# Side-chain replacements in an antibody Fv against gacY

The binder covers a surface of the *Dictyostelium discoideum* Rho GTPase-activating protein gacY where an arginine-bearing loop meets helices lined with aliphatic, polar and basic side chains. Every structure and outcome here comes from computational prediction, and none from laboratory measurement.

Target sequence: APLEDVINRPDNPGEIPVLFEKGIAYLSRRGLQVEGLFRLSGANSQIKSLRQGFDQGEDVDLEDVEDVHTVAGLLKLYLRELPSPLFPFDLYSSFIEISKGEQTKPQKVESLKLLLSLLPPANKALSKHLFKFLGKVIENSSVNKMNSVNLSIVFAPNLLKDKEGNVMDAVADAQFVNQVVQLILDNINILF

Starting Fv: VH: QVQLVQSGAEVKKPGSSVKVSCKASGGTFSDYAMNWVRQAPGQGLEWIGQIIPIFGTANYNAKFQGRVTITVDKSTTTAYMELSSLRSEDTAVYFCARGPYYDFWSGYFDYWGQGTTVTVSS VL: DIQMTQSPSSLSASVGDRVTITCKASQDISSYVAWYQQKPGKAPKFLIYAASSLQSGVPDRFSGSGSGTDFTLTISSLQPEDFATYFCQQYDSYPWTFGQGTKLEIK

Co-folded model of the target and the binder:
């Protein structure tokens, strides 16, 4: 379901999907010191089951989940399966141009600030919550081994993609997609 | 066409190390996890670990933790598995096998190398 | 670790027979099972993923079924080239684990 539809459901009281709200809360308590957070895989069957519960409007209790990587995988899966990516298709070229451009990093950050201001309200709210949490993950990178480079590799393909993207184009663009997400991760306090 | 070509057979003494190579061709190397699986004579298959080339980091079966190192050279599209402190029970055929990384619903091995026989005997 | 238990360990059958091999997981793994065929001296050959999805190029006499803990590989009419050892593999969670194998021999 589109992100806007999810946040408007009666069983979704907040400005972001309840799945994300509960997932971030869980990972804030139990995940920040876990090596390989977001890089290592959880159980596929459990991730699928949890996703289905949230999709059906069930009151899913993540506290019963023992494997931190399963909750991390749930968040990644949600982002990947959005009908329109968190960073929408029509902004893809604009994000990539920032990465490819010859501007200084401060100039690129200013361009990112403008570009992020163009996100639809639901996308903007989710991006803020997600990236503020990822900032906490980076702050703990000496223990969890997940710095901005590693997180950009994990999250870039889940955050933005070309609408017409084929496998060969995705490979060619991957470095630029990763780079722009890394730039956002390196400047969270400025951008959010 | 995807191909995985492994280095040749090895005969080793107990206590030594072996390093097996697996060269990939005919596909996008960085989009897949390269796995290592072994098969002792007359026995089943045992997953050793994997490397995900885009991260350059390995993930190991706990049974082998501390004795195995899996690495990759992206410039030659070659993965390596090194097993140290060899024992006679390490005698097996060692396979590399490729699986998709970015697909949440995958973890199967769609292409396999031909296998490398490692014999550990005094 | 998730254990995968195959049965039978071996069986004898004739060309044209219908053969069923089962695989039981130690816990619910939904449909995250693959099946492989291995001939002596060769690498395993990938047959089936997602319990029932046939890989391109695999003859349609092969089929898979099951969900949860119980899975089945069926060969509807055995051919001479089907005499091999068959393995199931779970890919629900690390470490990836295999069944011990089922050796299918000519009667």

Numbering is sequential along each chain. Binder residues are marked heavy or light, and unmarked residues belong to gacY. Initially, CDR-H2 meets R39, I153 and V154, CDR-H3 lies across L77 and its neighbours, and the light chain holds N44 and S45. Each round modifies the reference, the best design so far.

## Round 1: heavy W105E, light W96Y

Carrying heavy W105E and light W96Y, the binder is predicted to attach more firmly. In CDR-H3, heavy 105 gives up packing against K48 and L77 and only grazes N44, while heavy N59 gains L40 and heavy F104 gains G73. Light 96 makes no lasting contact in either form. The contacts do not show which replacement helps, and both enter the reference.

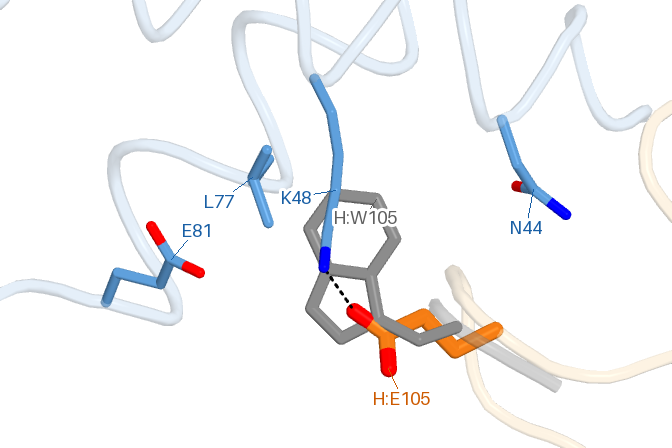
Heavy W105E, with the old side chain gray, the new one orange, and target N44, K48, L77 and E81 blue. Only one of the repeated predictions is pictured each time, with dashes for its possible hydrogen bonds; only those that persist from model to model count as bonds in the text.

## Round 2: heavy E105W, S106D and G107S

This variant's predicted affinity probably stays level with the reference. Heavy W105 rests on N44, L77 and R80, and heavy D103 forms a salt bridge with R80, but heavy F104 loses G73 and L77. Neither heavy D106 nor heavy S107 engages the target steadily. Gains and losses may cancel, and the reference stands.

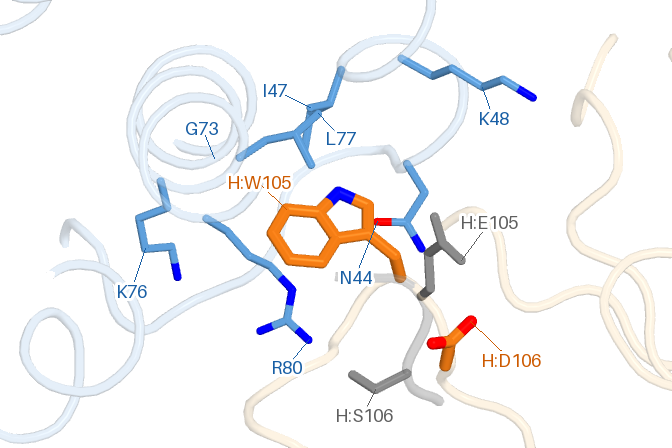
Heavy E105W and S106D, with target N44, L77 and R80.

## Round 3: heavy E105L and S106T

If the binder receives heavy E105L and S106T, it is expected to bind about as strongly. Two glancing contacts with N44 become leucine packing and a backbone hydrogen bond, while heavy F104 leaves G73. Neither replacement is kept.

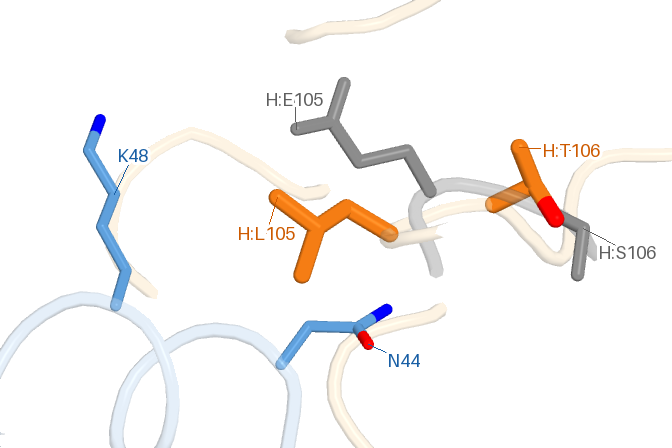
Heavy E105L and S106T, with target N44 and K48.

## Round 4: heavy E105W, light Y94W

Consider heavy E105W with light Y94W: the pair greatly hurts predicted binding. Heavy W105 settles against K76, L77 and R80, and light 94 still meets S41, but the binder shifts and heavy F55 loses I153. Since heavy W105 is tolerated in round 2, the larger ring in CDR-L3 is the likelier cause. Both are discarded.

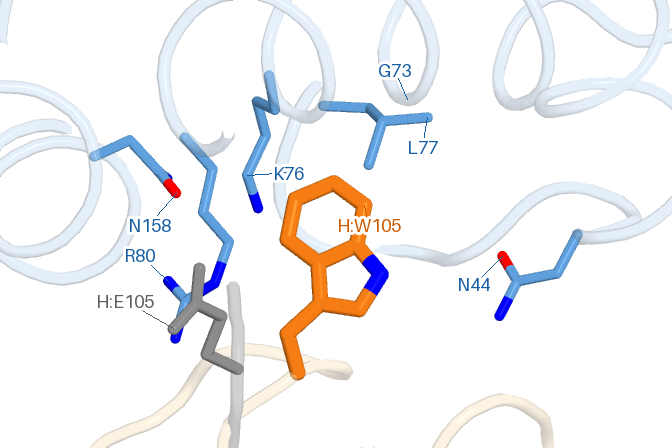
Heavy E105W near target K76, L77 and R80, with the old binder laid onto the new pose.

## Round 5: heavy F55N, light I29H

Carrying heavy F55N and light I29H, the binder is predicted to attach far less firmly, and it can no longer be placed reliably. In the reference, heavy F55 lies against R39, N150, I153 and V154, whereas light I29 only brushes S45. A small amide probably cannot cover that partly hydrophobic patch, although histidine may also disturb CDR-L1. The reference is unchanged.

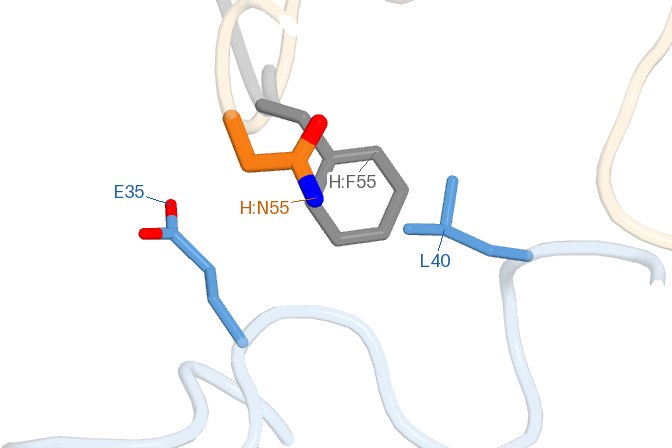
Heavy F55N with target E35 and L40, the old binder superimposed on the new pose.

## Round 6: heavy E105W, light S30D

This variant's computed affinity probably rises above the reference. Where glutamate skims N44, heavy W105 spans N44, I47, K48 and L77. In CDR-L1, light D30 keeps the serine's contact with S45 and adds a salt bridge to K48. Heavy Y102 also gains a backbone hydrogen bond to R80. Ring and carboxylate plausibly complement the lysine's hydrocarbon stem and charged tip. This design becomes the reference.

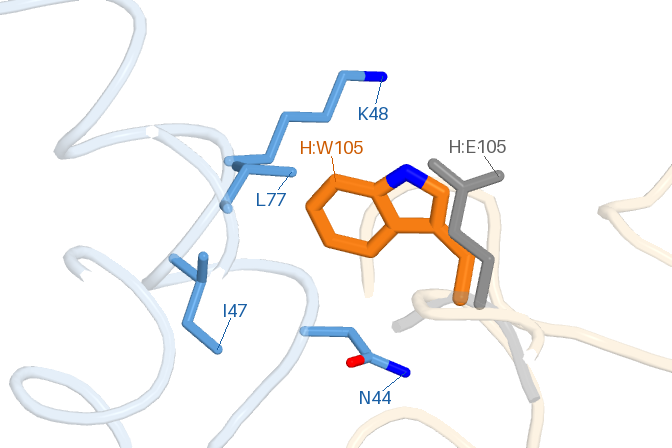
Heavy E105W, with target N44, I47, K48 and L77.

## Round 7: heavy S106T, light D30S

If the binder takes heavy S106T and light D30S, it is expected to bind slightly less strongly. Heavy T106 again makes a backbone hydrogen bond to N44, but light S30 touches only S45. Losing the K48 salt bridge probably costs a little more than the new contacts return, even with heavy D103 now pairing with R80. The reference stays.

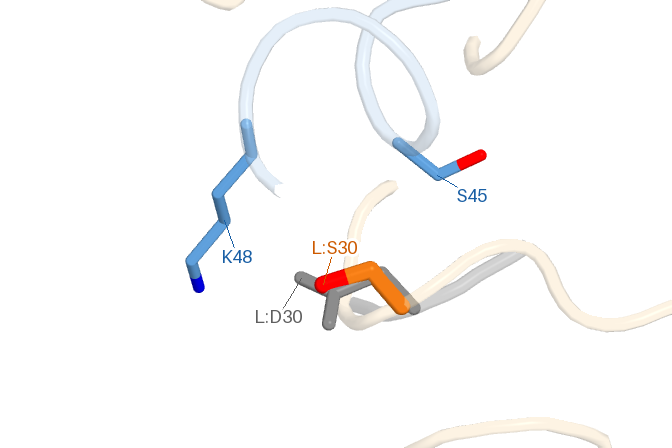
Light D30S, with target S45 and K48.

## Round 8: heavy I54V, light Y32Q

Take heavy I54V with light Y32Q: together they severely hurt modelled binding. Heavy V54 retains I153, but light Q32 keeps only N44 of the tyrosine's partners, losing S45. Heavy W105 also loses N44, and heavy F104 loses I47. Looser packing along this helix may be responsible, though neither replacement is tested alone. Both are dropped.

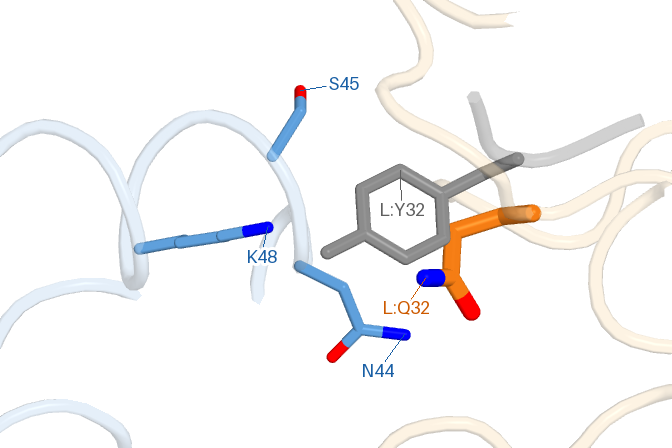
Light Y32Q, with target N44, S45 and K48.

## Round 9: heavy W105H, light D30S

Carrying heavy W105H and light D30S, the binder is predicted to attach far less firmly. The smaller, more polar histidine keeps none of the tryptophan's packing, and the K48 salt bridge disappears. Because round 7 includes light D30S at little cost, the uncovered I47 and L77 probably explain much of this loss. The reference is retained.

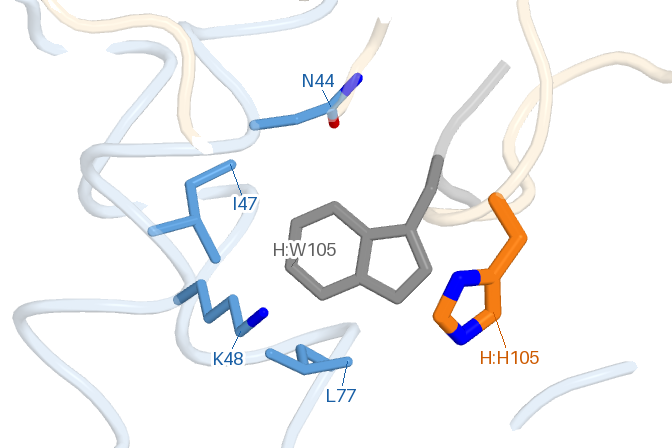
Heavy W105H, with target N44, I47, K48 and L77.

## Round 10: heavy T57E and W105F

This variant's predicted affinity probably climbs above the reference. Heavy F105 covers the same residues as tryptophan with a smaller ring. Heavy Y101 gains a hydrogen bond to the R39 backbone, and heavy S106 a backbone hydrogen bond to N44. Heavy E57 trades the threonine's hydrogen bond to R39 for packing, near the like-charged E35. CDR-H3 may sit better around phenylalanine, but the credit cannot be divided. Both replacements join the reference.

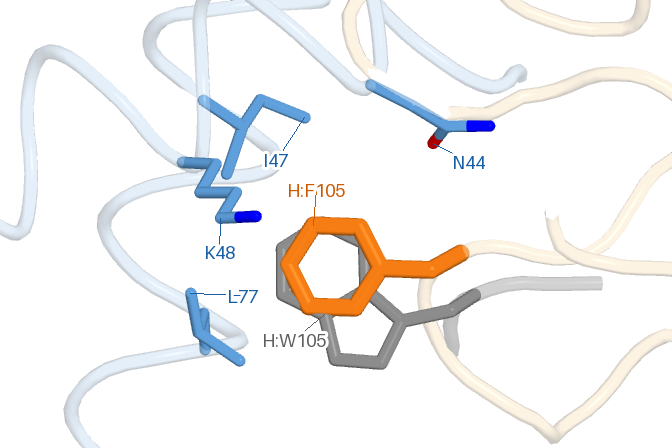
Heavy W105F, with target N44, I47, K48 and L77.

## Round 11: heavy F55W

If the binder receives heavy F55W alone, it is expected to bind far less strongly. Tryptophan keeps the phenylalanine's partners and adds M146, and heavy E57 pairs with R39. However, heavy N59 loses L40 and heavy Y101 loses its bond to R39. The bulkier ring may unsettle its neighbours on the target loop, and it is not adopted.

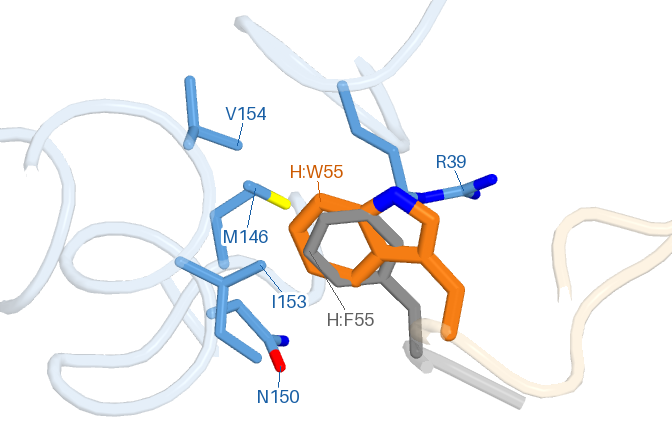
Heavy F55W, with target R39, M146, N150, I153 and V154.

## Round 12: heavy D31Y and F105E, light D30S

Consider these replacements together: they hurt predicted binding. Heavy 31, previously without a stable contact, now just reaches A174 and N178 from CDR-H1. Heavy E105 surrenders the aromatic packing, and light S30 the salt bridge. These losses around K48 probably outweigh so marginal a gain, and the reference holds.

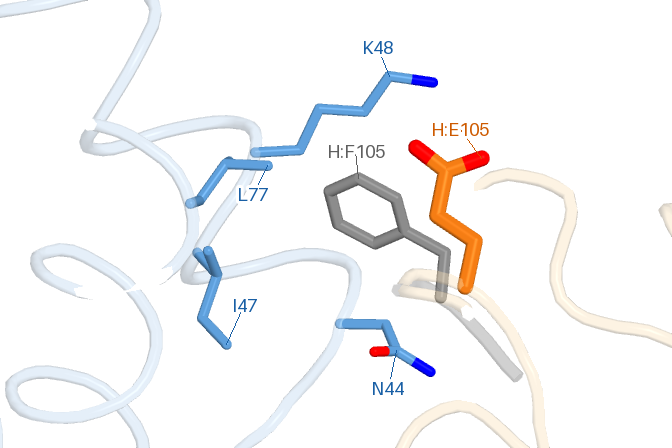
Heavy F105E, with target N44, I47, K48 and L77.

## Round 13: heavy E57T and F105D, light D30S

Carrying these replacements, the binder is predicted to attach far less firmly. Heavy T57 recovers its hydrogen bond to R39, while heavy D105 abandons the ring's patch for a salt bridge with R80. Light S30 releases K48, and heavy Y102 loses R80 and P157. New charge pairing seems a poor substitute for the lost contacts, and nothing is carried forward.

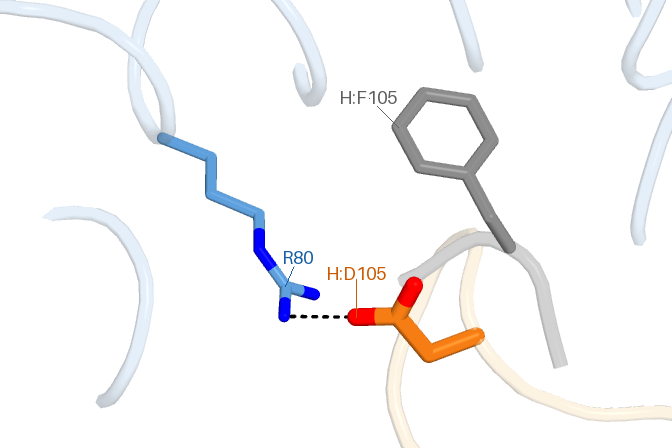
Heavy F105D near target R80, with the old binder laid onto the new pose.

## Round 14: heavy E57T and F105W, light D30E

This variant's computed affinity probably sinks far below the reference. Heavy T57 bonds to R39 again and light E30 preserves the K48 salt bridge, but heavy W105 misses I47 and heavy Y102 loses its bond to R80. Undoing round 10 presumably explains part of the fall. The longer acid may add to it, though its own contacts do not show why. The reference remains.

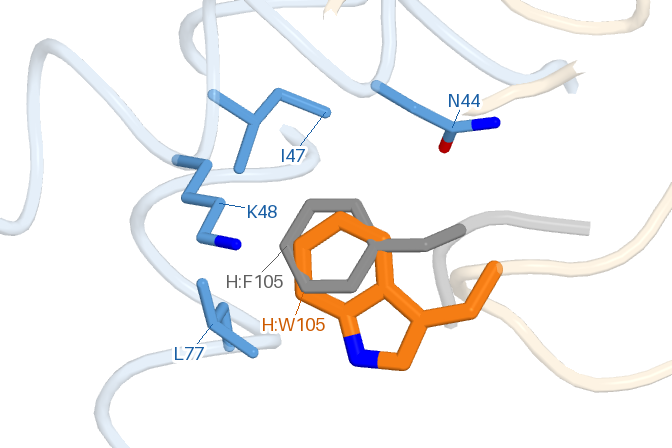
Heavy F105W, with target N44, I47, K48 and L77.

## Round 15: light Y32S

If the binder takes light Y32S, it is expected to bind about as strongly. Serine exchanges ring packing on N44 and S45 for a hydrogen bond to N44. Light D28 gains a backbone hydrogen bond to S45, while light D30 loses its packing against K48. Polar contacts apparently compensate for the ring, but the reference keeps tyrosine.

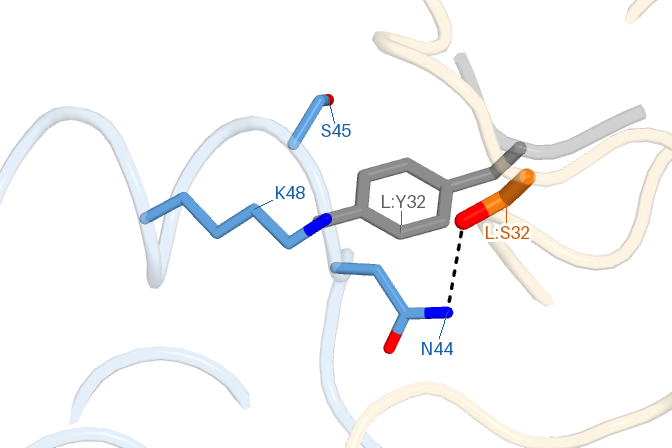
Light Y32S, with target N44, S45 and K48.

## The combination of heavy T57E and W105F with light S30D and W96Y

The best design is that of round 10. Its interface is confidently modelled, and its predicted binding is far better than that of the starting Fv.

Final Fv: VH: QVQLVQSGAEVKKPGSSVKVSCKASGGTFSDYAMNWVRQAPGQGLEWIGQIIPIFGEANYNAKFQGRVTITVDKSTTTAYMELSSLRSEDTAVYFCARGPYYDFFSGYFDYWGQGTTVTVSS VL: DIQMTQSPSSLSASVGDRVTITCKASQDIDSYVAWYQQKPGKAPKFLIYAASSLQSGVPDRFSGSGSGTDFTLTISSLQPEDFATYFCQQYDSYPYTFGQGTKLEIK

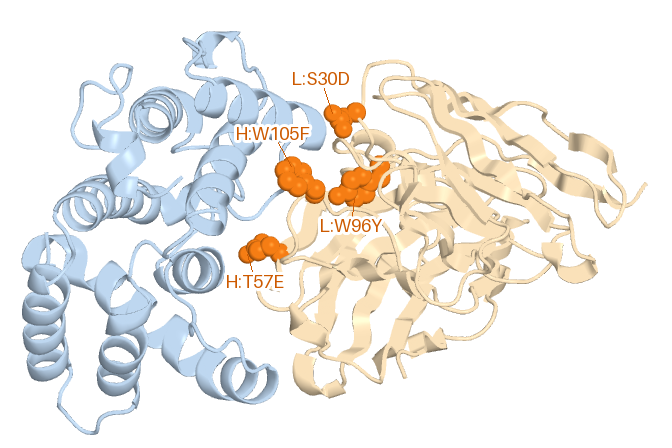
The final complex, with gacY pale blue, the binder pale orange, and side chains that differ from the start as orange spheres.

The predictions favor aromatic cover on the helices: heavy F55 over I153 and V154, heavy F104 against K76, L77 and R80, and heavy F105 across N44, I47, K48 and L77, the last adopted together with heavy E57. They also favor aspartate at light 30, facing K48. Light Y91 and light D92, never varied, supply hydrogen bonds around N44, while light 32 accepts tyrosine or serine.

The clearest replacement to avoid is heavy F55W. Heavy F55N, light Y94W, light D30E and the pairing of heavy I54V with light Y32Q are suspect, although each is seen only in combination. Histidine or an acid at heavy 105 fares poorly when light D30 is also removed, yet glutamate there is part of an early gain, so that position depends on context. On this surface, the predictions favor a compact ring and a short acid meeting K48 together.